The target was an Acinetobacter protein containing a C-terminal domain of the TetR family of transcriptional regulators. Its site was a largely helical surface, with an adjoining loop, that mixed hydrophobic and polar side chains.

Target sequence: MCQRALSIIYLPEAMKLDRVLFELAAEQSPLTQQFFDASHSRMGNVWCGFFEQAITLNFIQADDPLKQTELIVALMLGTRHHKVLLGLDSVPTTVEIEQMIEQAIELFLLKYQPKF

Starting nanobody (VHH) sequence: QVQLQESGGGVVGPGGSLRLACAFSGRLPGFYAIAWFRQTPGEERDFVAAILLKLGITSYGDFVEGRFTITRDNAKNTVNLQMNFLKPEDTADYYCAAINLFRPGIEDRYWGQGTQVTVSS

Residues were numbered sequentially along each chain, without an antibody numbering scheme. In the starting complex, the nanobody's first binding loop, CDR1, lay against target Ile101, Glu102 and Ile105. CDR2 covered the region around target Phe59, and CDR3 reached target Cys2, Trp47, Phe50 and Gln53. All structures and binding outcomes were predictions, with no experimental measurements behind them. Each variant was made from, and compared with, the best design so far, termed the incumbent.

## Variant 1

The binder mutations were phenylalanine 31 to leucine, serine 59 to alanine and isoleucine 99 to threonine. Phe31 had touched target Ile101, Glu102 and Ile105, Ser59 had hydrogen-bonded to the target Leu57 backbone, and Ile99 had rested against that leucine. With these mutations, predicted recognition deteriorated, and the starting design remained the incumbent. Leu31 kept only target Ile105, and Ala59 lacked the hydroxyl for the backbone bond. A new hydrogen bond from Thr99 to target Gln53 apparently did not compensate.

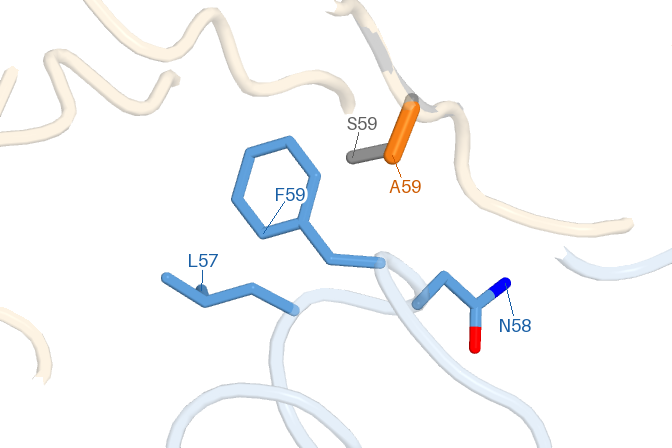
Serine 59 to alanine, with the old side chain gray, the new one orange, and target Leu57, Asn58 and Phe59 blue. Dashes in these pictures mark polar contacts in a single prediction; only those that persist from model to model count as bonds in the text.

## Variant 2

Phenylalanine 31 to leucine was paired with leucine 101 to glutamine, replacing a residue that had contacted target Phe50. The pair was expected to lower affinity sharply. No reliable complex emerged, possibly because glutamine could not reproduce leucine's fit against the aromatic ring.

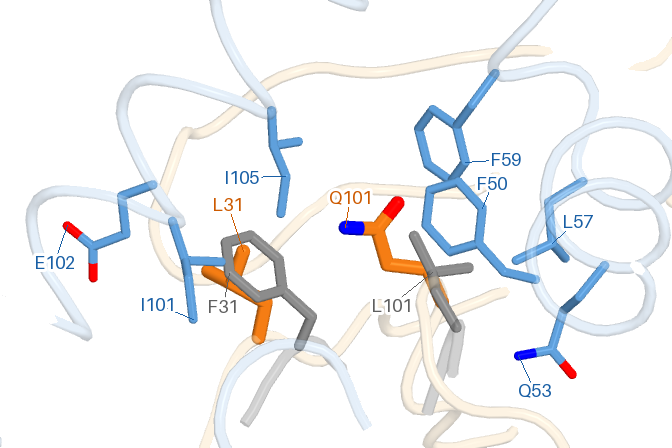
Leucine 101 to glutamine and phenylalanine 31 to leucine, with target Phe50 and Ile105.

## Variant 3

This variant combined isoleucine 57 to valine, leucine 101 to phenylalanine and phenylalanine 102 to tyrosine. Binder Ile57 had touched target Phe59 and Leu109, while Phe102 had nestled among target Cys2, Trp47, Phe50 and Ile105. Modeled binding was looser than the incumbent's. Phe101 gained contacts, but Val57 lost target Leu109, Tyr102 met only target Ile101, and binder Arg103 lost its backbone bond to target Gln53. The added bulk may have displaced CDR3.

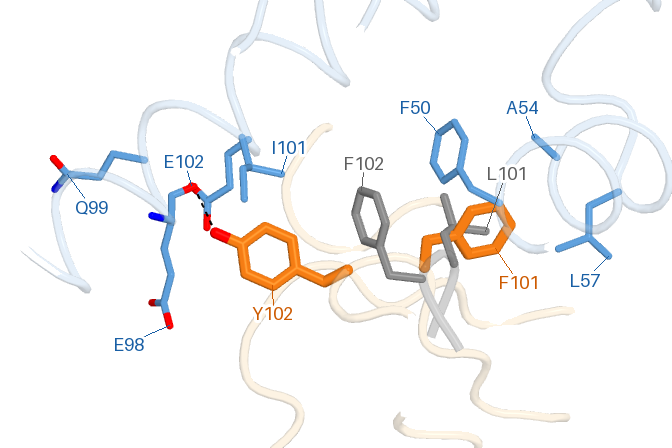
Phenylalanine 102 to tyrosine and leucine 101 to phenylalanine near target Phe50 and Ile101, with the old binder laid onto the new pose.

## Variant 4

Serine 59 to methionine, leucine 101 to glutamine and proline 104 to asparagine replaced residues contacting target Leu57, Phe50 and Gly49, respectively. They were expected to weaken the complex greatly. The binder could not be placed with confidence, and loss of the serine hydroxyl or the leucine's fit could have contributed.

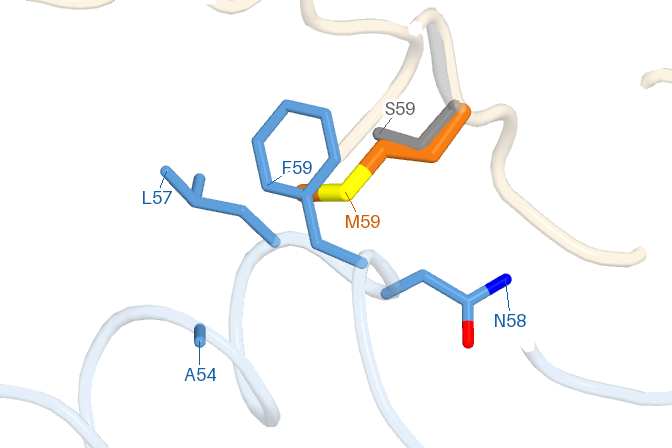
Serine 59 to methionine, overlaid on the earlier pose beside target Leu57, Asn58 and Phe59.

## Variant 5

Phenylalanine 102 to tyrosine and proline 104 to valine altered residues facing target Trp47 and Gly49, respectively. When they were modeled, the complex was destabilized. Tyr102 kept target Cys2 and Phe50 but exchanged Trp47 and Ile105 for Ile101, and Val104 moved to target Val46. The added hydroxyl perhaps fitted this nonpolar patch poorly.

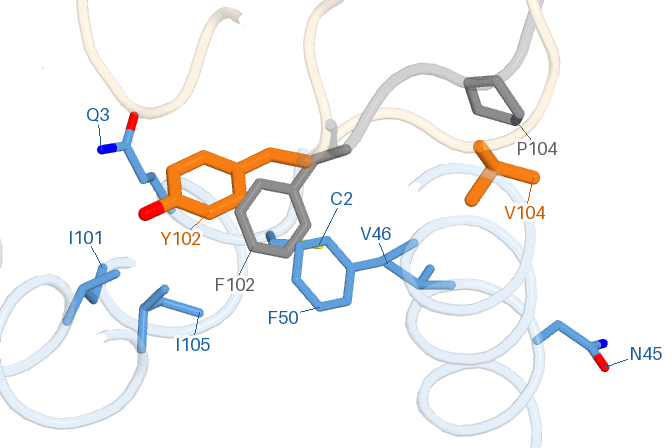
Phenylalanine 102 to tyrosine and proline 104 to valine, with target Cys2, Val46 and Phe50.

## Variant 6

Isoleucine 51 to threonine accompanied lysine 54 to glutamate. Ile51 had only grazed target Phe59, whereas Lys54 had formed a salt bridge with target Glu102. The variant showed far poorer predicted binding and no dependable geometry. Repulsion between the glutamates was a plausible cause, although Ile51 may also have supported the loop.

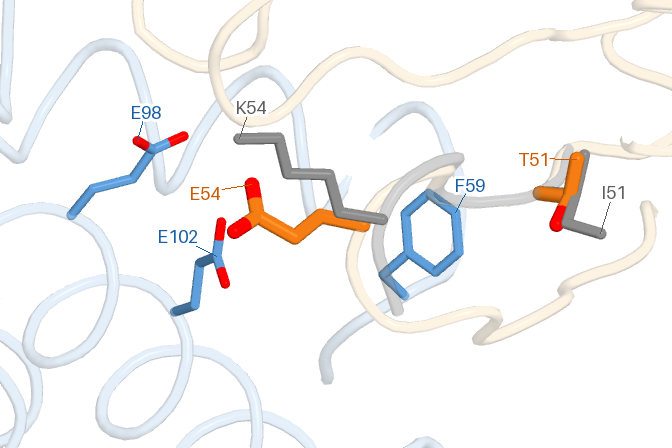
Lysine 54 to glutamate and isoleucine 51 to threonine, overlaid on the earlier pose with target Phe59 and Glu102.

## Variant 7

Phenylalanine 31 to glycine and phenylalanine 102 to leucine removed rings that had both touched target Ile105. Predicted recognition worsened. Gly31 made no lasting contact, Leu102 lost target Trp47, and binder Arg103 lost its bond to target Gln53. These losses seemed to outweigh gains that included a backbone hydrogen bond between Leu102 and target Met1.

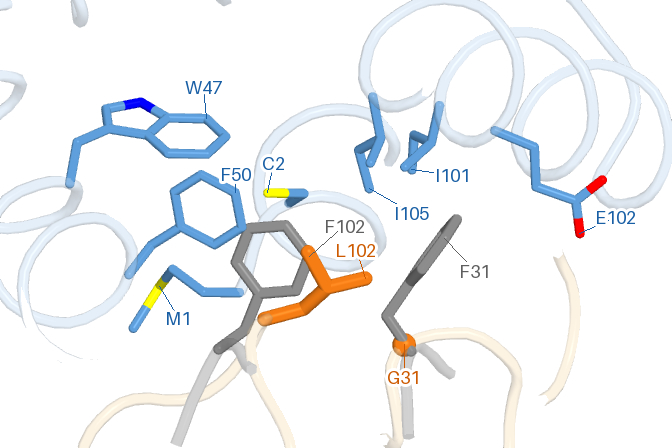
Phenylalanine 102 to leucine and phenylalanine 31 to glycine, with target Met1, Trp47 and Ile105.

## Variant 8

Isoleucine 51 to tyrosine and leucine 101 to tyrosine enlarged residues near target Phe59 and Phe50, respectively. They were expected to reduce affinity severely. Crowding was possible, but the modeled complex was too uncertain to show it.

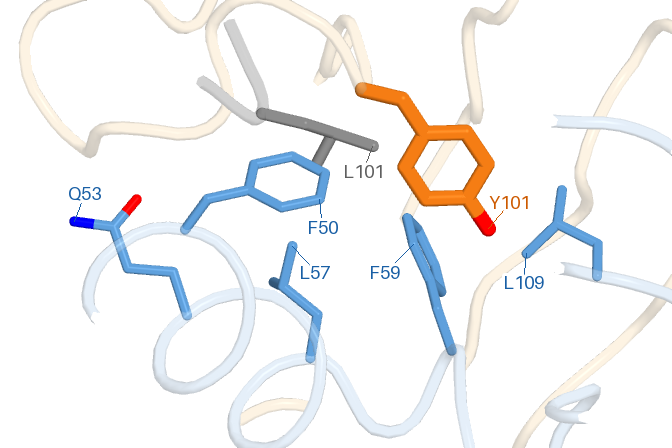
Leucine 101 to tyrosine, with target Phe50, Gln53 and Phe59.

## Variant 9

Isoleucine 57 to leucine came with arginine 109 to serine. Binder Ile57 had spanned target Phe59 and Leu109, and binder Arg109 had hydrogen-bonded to target Gln53. Relative to the incumbent, the pair produced looser computed binding. The new leucine lost target Phe59, and the serine, probably too short to reach, made no consistent contact.

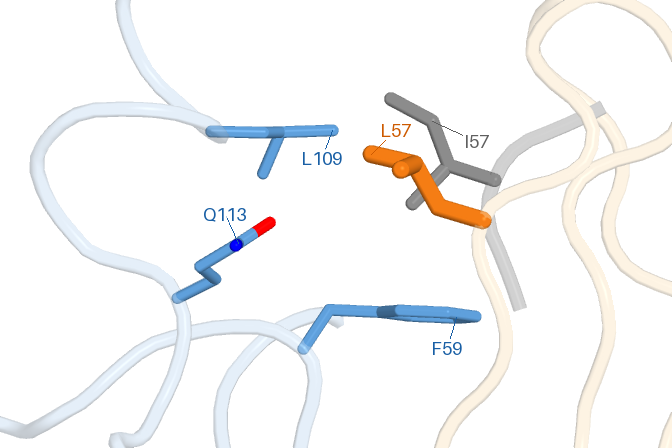
Isoleucine 57 to leucine, with target Phe59, Leu109 and Gln113.

## Variant 10

The mutations were asparagine 100 to tyrosine and leucine 101 to serine. The Asn100 backbone had bonded to target Gln53, and Leu101 had met target Phe50. A much weaker complex was predicted, with no trustworthy pose. Serine may have left hydrophobic surface uncovered, or tyrosine may have distorted CDR3.

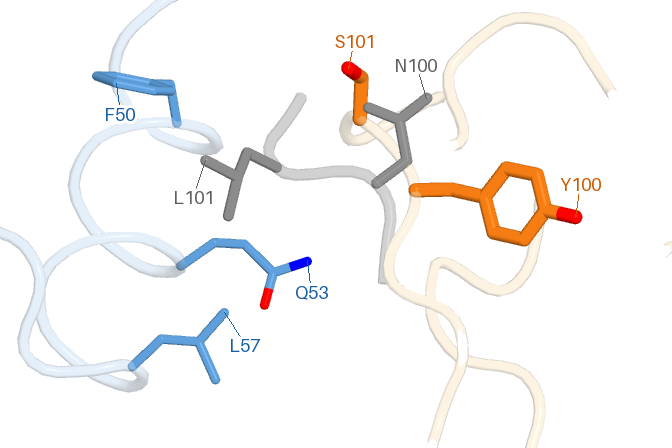
Leucine 101 to serine and asparagine 100 to tyrosine, overlaid on the earlier pose with target Phe50 and Gln53.

## Variant 11

Phenylalanine 31 to serine, isoleucine 57 to tyrosine and leucine 101 to isoleucine changed residues touching target Ile105, Phe59 and Phe50, respectively. The modeled complex was strongly destabilized, and its arrangement was unresolved. Isoleucine preserved hydrophobicity at position 101, so its different branching or the accompanying mutations presumably mattered.

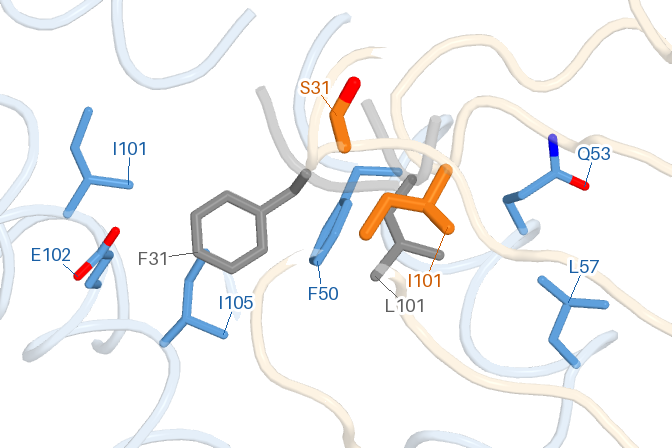
Leucine 101 to isoleucine and phenylalanine 31 to serine, with target Phe50 and Ile105.

## Variant 12

Leucine 52 to valine, isoleucine 99 to phenylalanine and phenylalanine 102 to tyrosine affected contacts with target Phe59, Leu57 and the Trp47 patch, respectively. The variant showed much poorer predicted binding. No reliable contacts were available to explain it, although Tyr102 had lost target Trp47 in earlier variants.

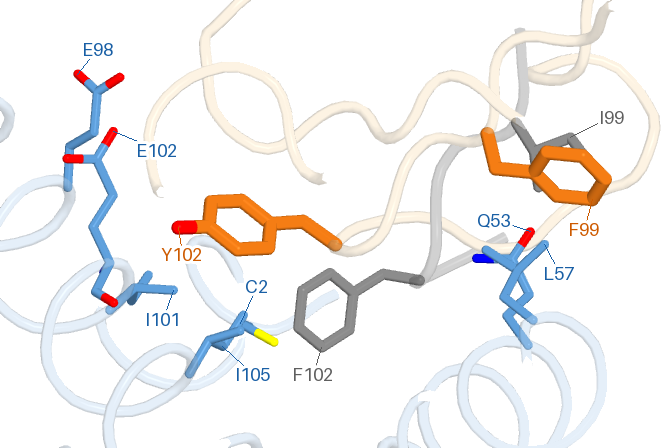
Phenylalanine 102 to tyrosine and isoleucine 99 to phenylalanine, with target Cys2, Leu57 and Ile105.

## Variant 13

Isoleucine 51 to methionine, isoleucine 99 to glutamate and leucine 101 to tyrosine replaced residues near target Phe59, Leu57 and Phe50, respectively. Predicted recognition deteriorated greatly, leaving the starting design as the incumbent. No convincing pose was found, but a charge beside target Leu57 and a bulkier residue at binder position 101 were plausible liabilities.

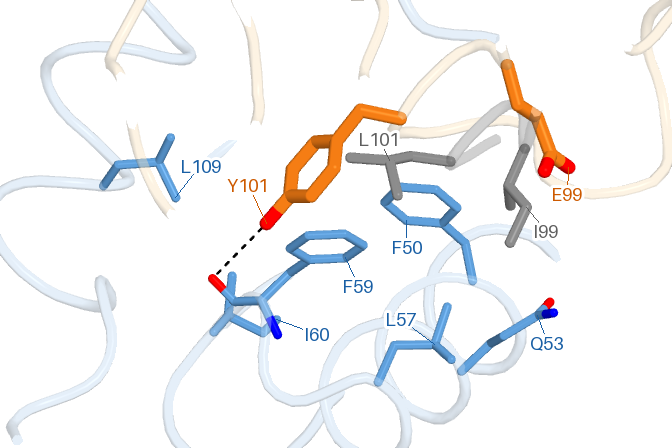
Leucine 101 to tyrosine and isoleucine 99 to glutamate, with target Phe50 and Leu57.

## Variant 14

Phenylalanine 31 to methionine was combined with asparagine 100 to aspartate. Phe31 had contacted target Ile101, Glu102 and Ile105, and the Asn100 backbone had bonded to target Gln53. The pair was expected to raise affinity, and this variant became the incumbent.

Met31 retained target Glu102 and Ile105, and Asp100 kept the backbone bond. Binder Leu55 and Leu101 gained contacts with target Ile105 and Gln53, respectively. Long, flexible methionine may have preserved hydrophobic cover while letting neighboring loops settle, although neither mutation was tested alone.

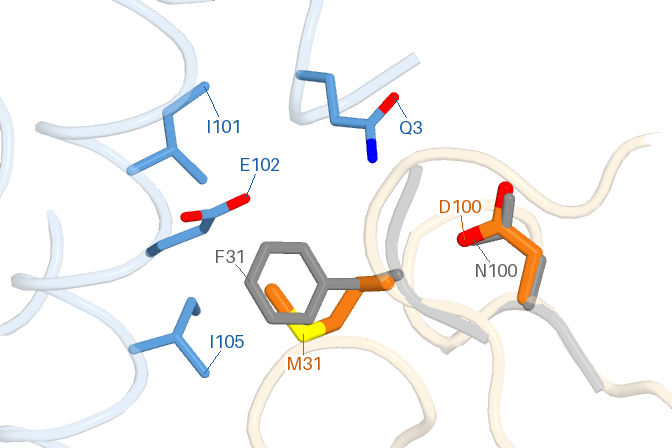
Phenylalanine 31 to methionine and asparagine 100 to aspartate, with target Ile101, Glu102 and Ile105.

## Variant 15

The new incumbent received leucine 52 to isoleucine, isoleucine 57 to arginine and arginine 103 to glutamate. Leu52 had touched target Phe59, Ile57 had met target Phe59, Glu106 and Leu109, and the Arg103 backbone had bonded to target Gln53. The combination produced tighter predicted binding and was carried forward.

Arg57 lay against target Phe59 and Leu109 and hydrogen-bonded to target Gln113, while Ile52 and Glu103 preserved their predecessors' contacts. Binder Asp100 and Leu101 lost backbone bonds to target Gln53, and binder Phe37 lost target Leu57. Arginine's nonpolar stem and polar tip plausibly suited this edge of the site, but its contribution was not isolated.

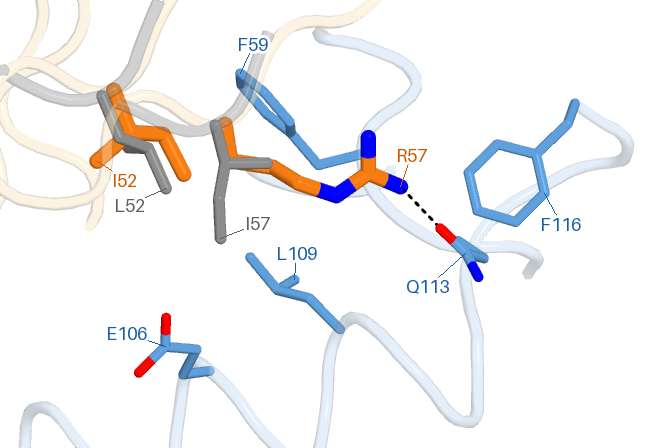
Isoleucine 57 to arginine and leucine 52 to isoleucine, with target Phe59, Leu109 and Gln113.

## Variant 16

Serine 59 to glycine was paired with phenylalanine 102 to isoleucine. Ser59 had engaged target Leu57, Asn58 and Phe59, and Phe102 had contacted target Cys2, Val46, Trp47, Phe50 and Ile105. The mutations were expected to weaken the complex greatly and were not retained. Gly59 merely brushed the serine's partners, Ile102 kept only target Cys2 and Ile105, and binder Glu103 lost its bond to target Gln53. Both smaller residues probably left gaps.

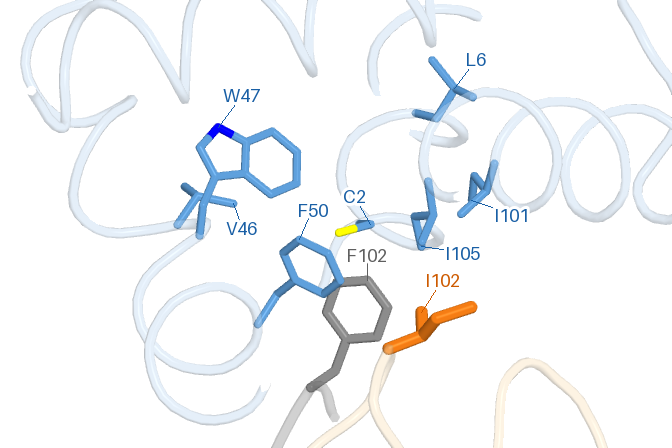
Phenylalanine 102 to isoleucine, with target Cys2, Trp47, Phe50 and Ile105.

## Variant 17

Leucine 55 to tyrosine accompanied serine 59 to phenylalanine. Leu55 had touched target Glu102 and Ile105, and Ser59 had bonded to the target Leu57 backbone. When the pair was modeled, the complex was severely destabilized and had no well-defined pose. Like every other replacement tried for Ser59, phenylalanine lacked its hydroxyl, which may have contributed.

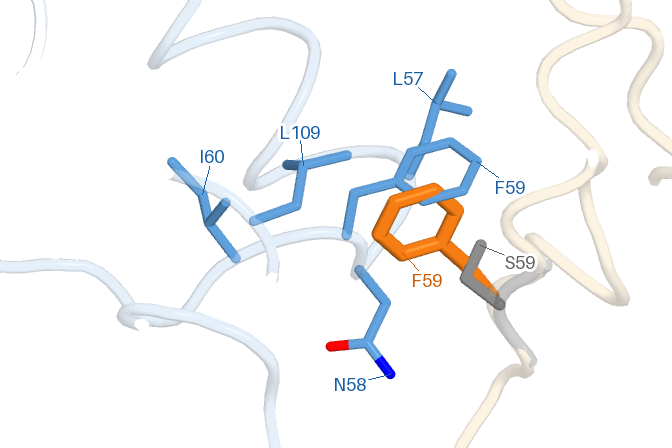
Serine 59 to phenylalanine, overlaid on the earlier pose with target Leu57, Asn58 and Phe59.

## Interface preferences

Variant 15 was the best design overall, with far better predicted binding than the start and a confidently modeled interface. It carried the new residues Met31, Ile52, Arg57, Asp100 and Glu103.

Final sequence: QVQLQESGGGVVGPGGSLRLACAFSGRLPGMYAIAWFRQTPGEERDFVAAIILKLGRTSYGDFVEGRFTITRDNAKNTVNLQMNFLKPEDTADYYCAAIDLFEPGIEDRYWGQGTQVTVSS

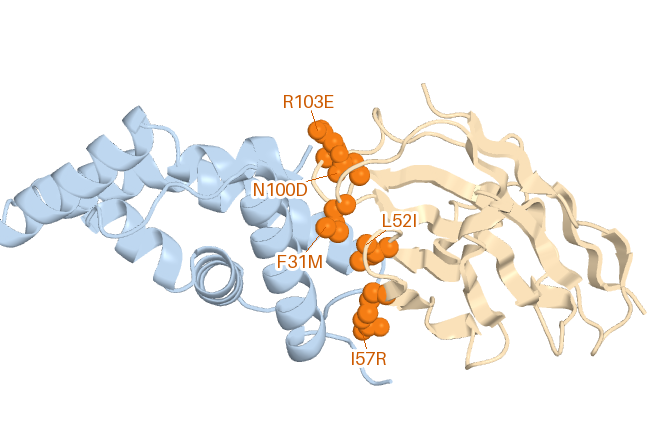
The final complex, with the target pale blue, the binder pale orange and side chains differing from the start as orange spheres.

The predictions favored a closely fitted hydrophobic center in CDR3, with binder Leu101 against target Phe50, Phe102 in the patch around target Trp47, and Ile99 against target Leu57. Around it, they favored a small hydroxyl at binder position 59 for the target Leu57 backbone, a positive charge at 54 facing target Glu102, and a long hydrogen-bond donor at 109 for target Gln53. Position 31 accommodated flexible, hydrophobic methionine, position 52 an aliphatic residue against target Phe59, and position 57 an arginine reaching target Gln113.

Because every variant combined mutations, these preferences remained inferences. The predictions argued against reversing the charge of binder Lys54 and against replacing binder Ile51, Ser59, Ile99, Leu101 or Phe102, even with seemingly similar side chains.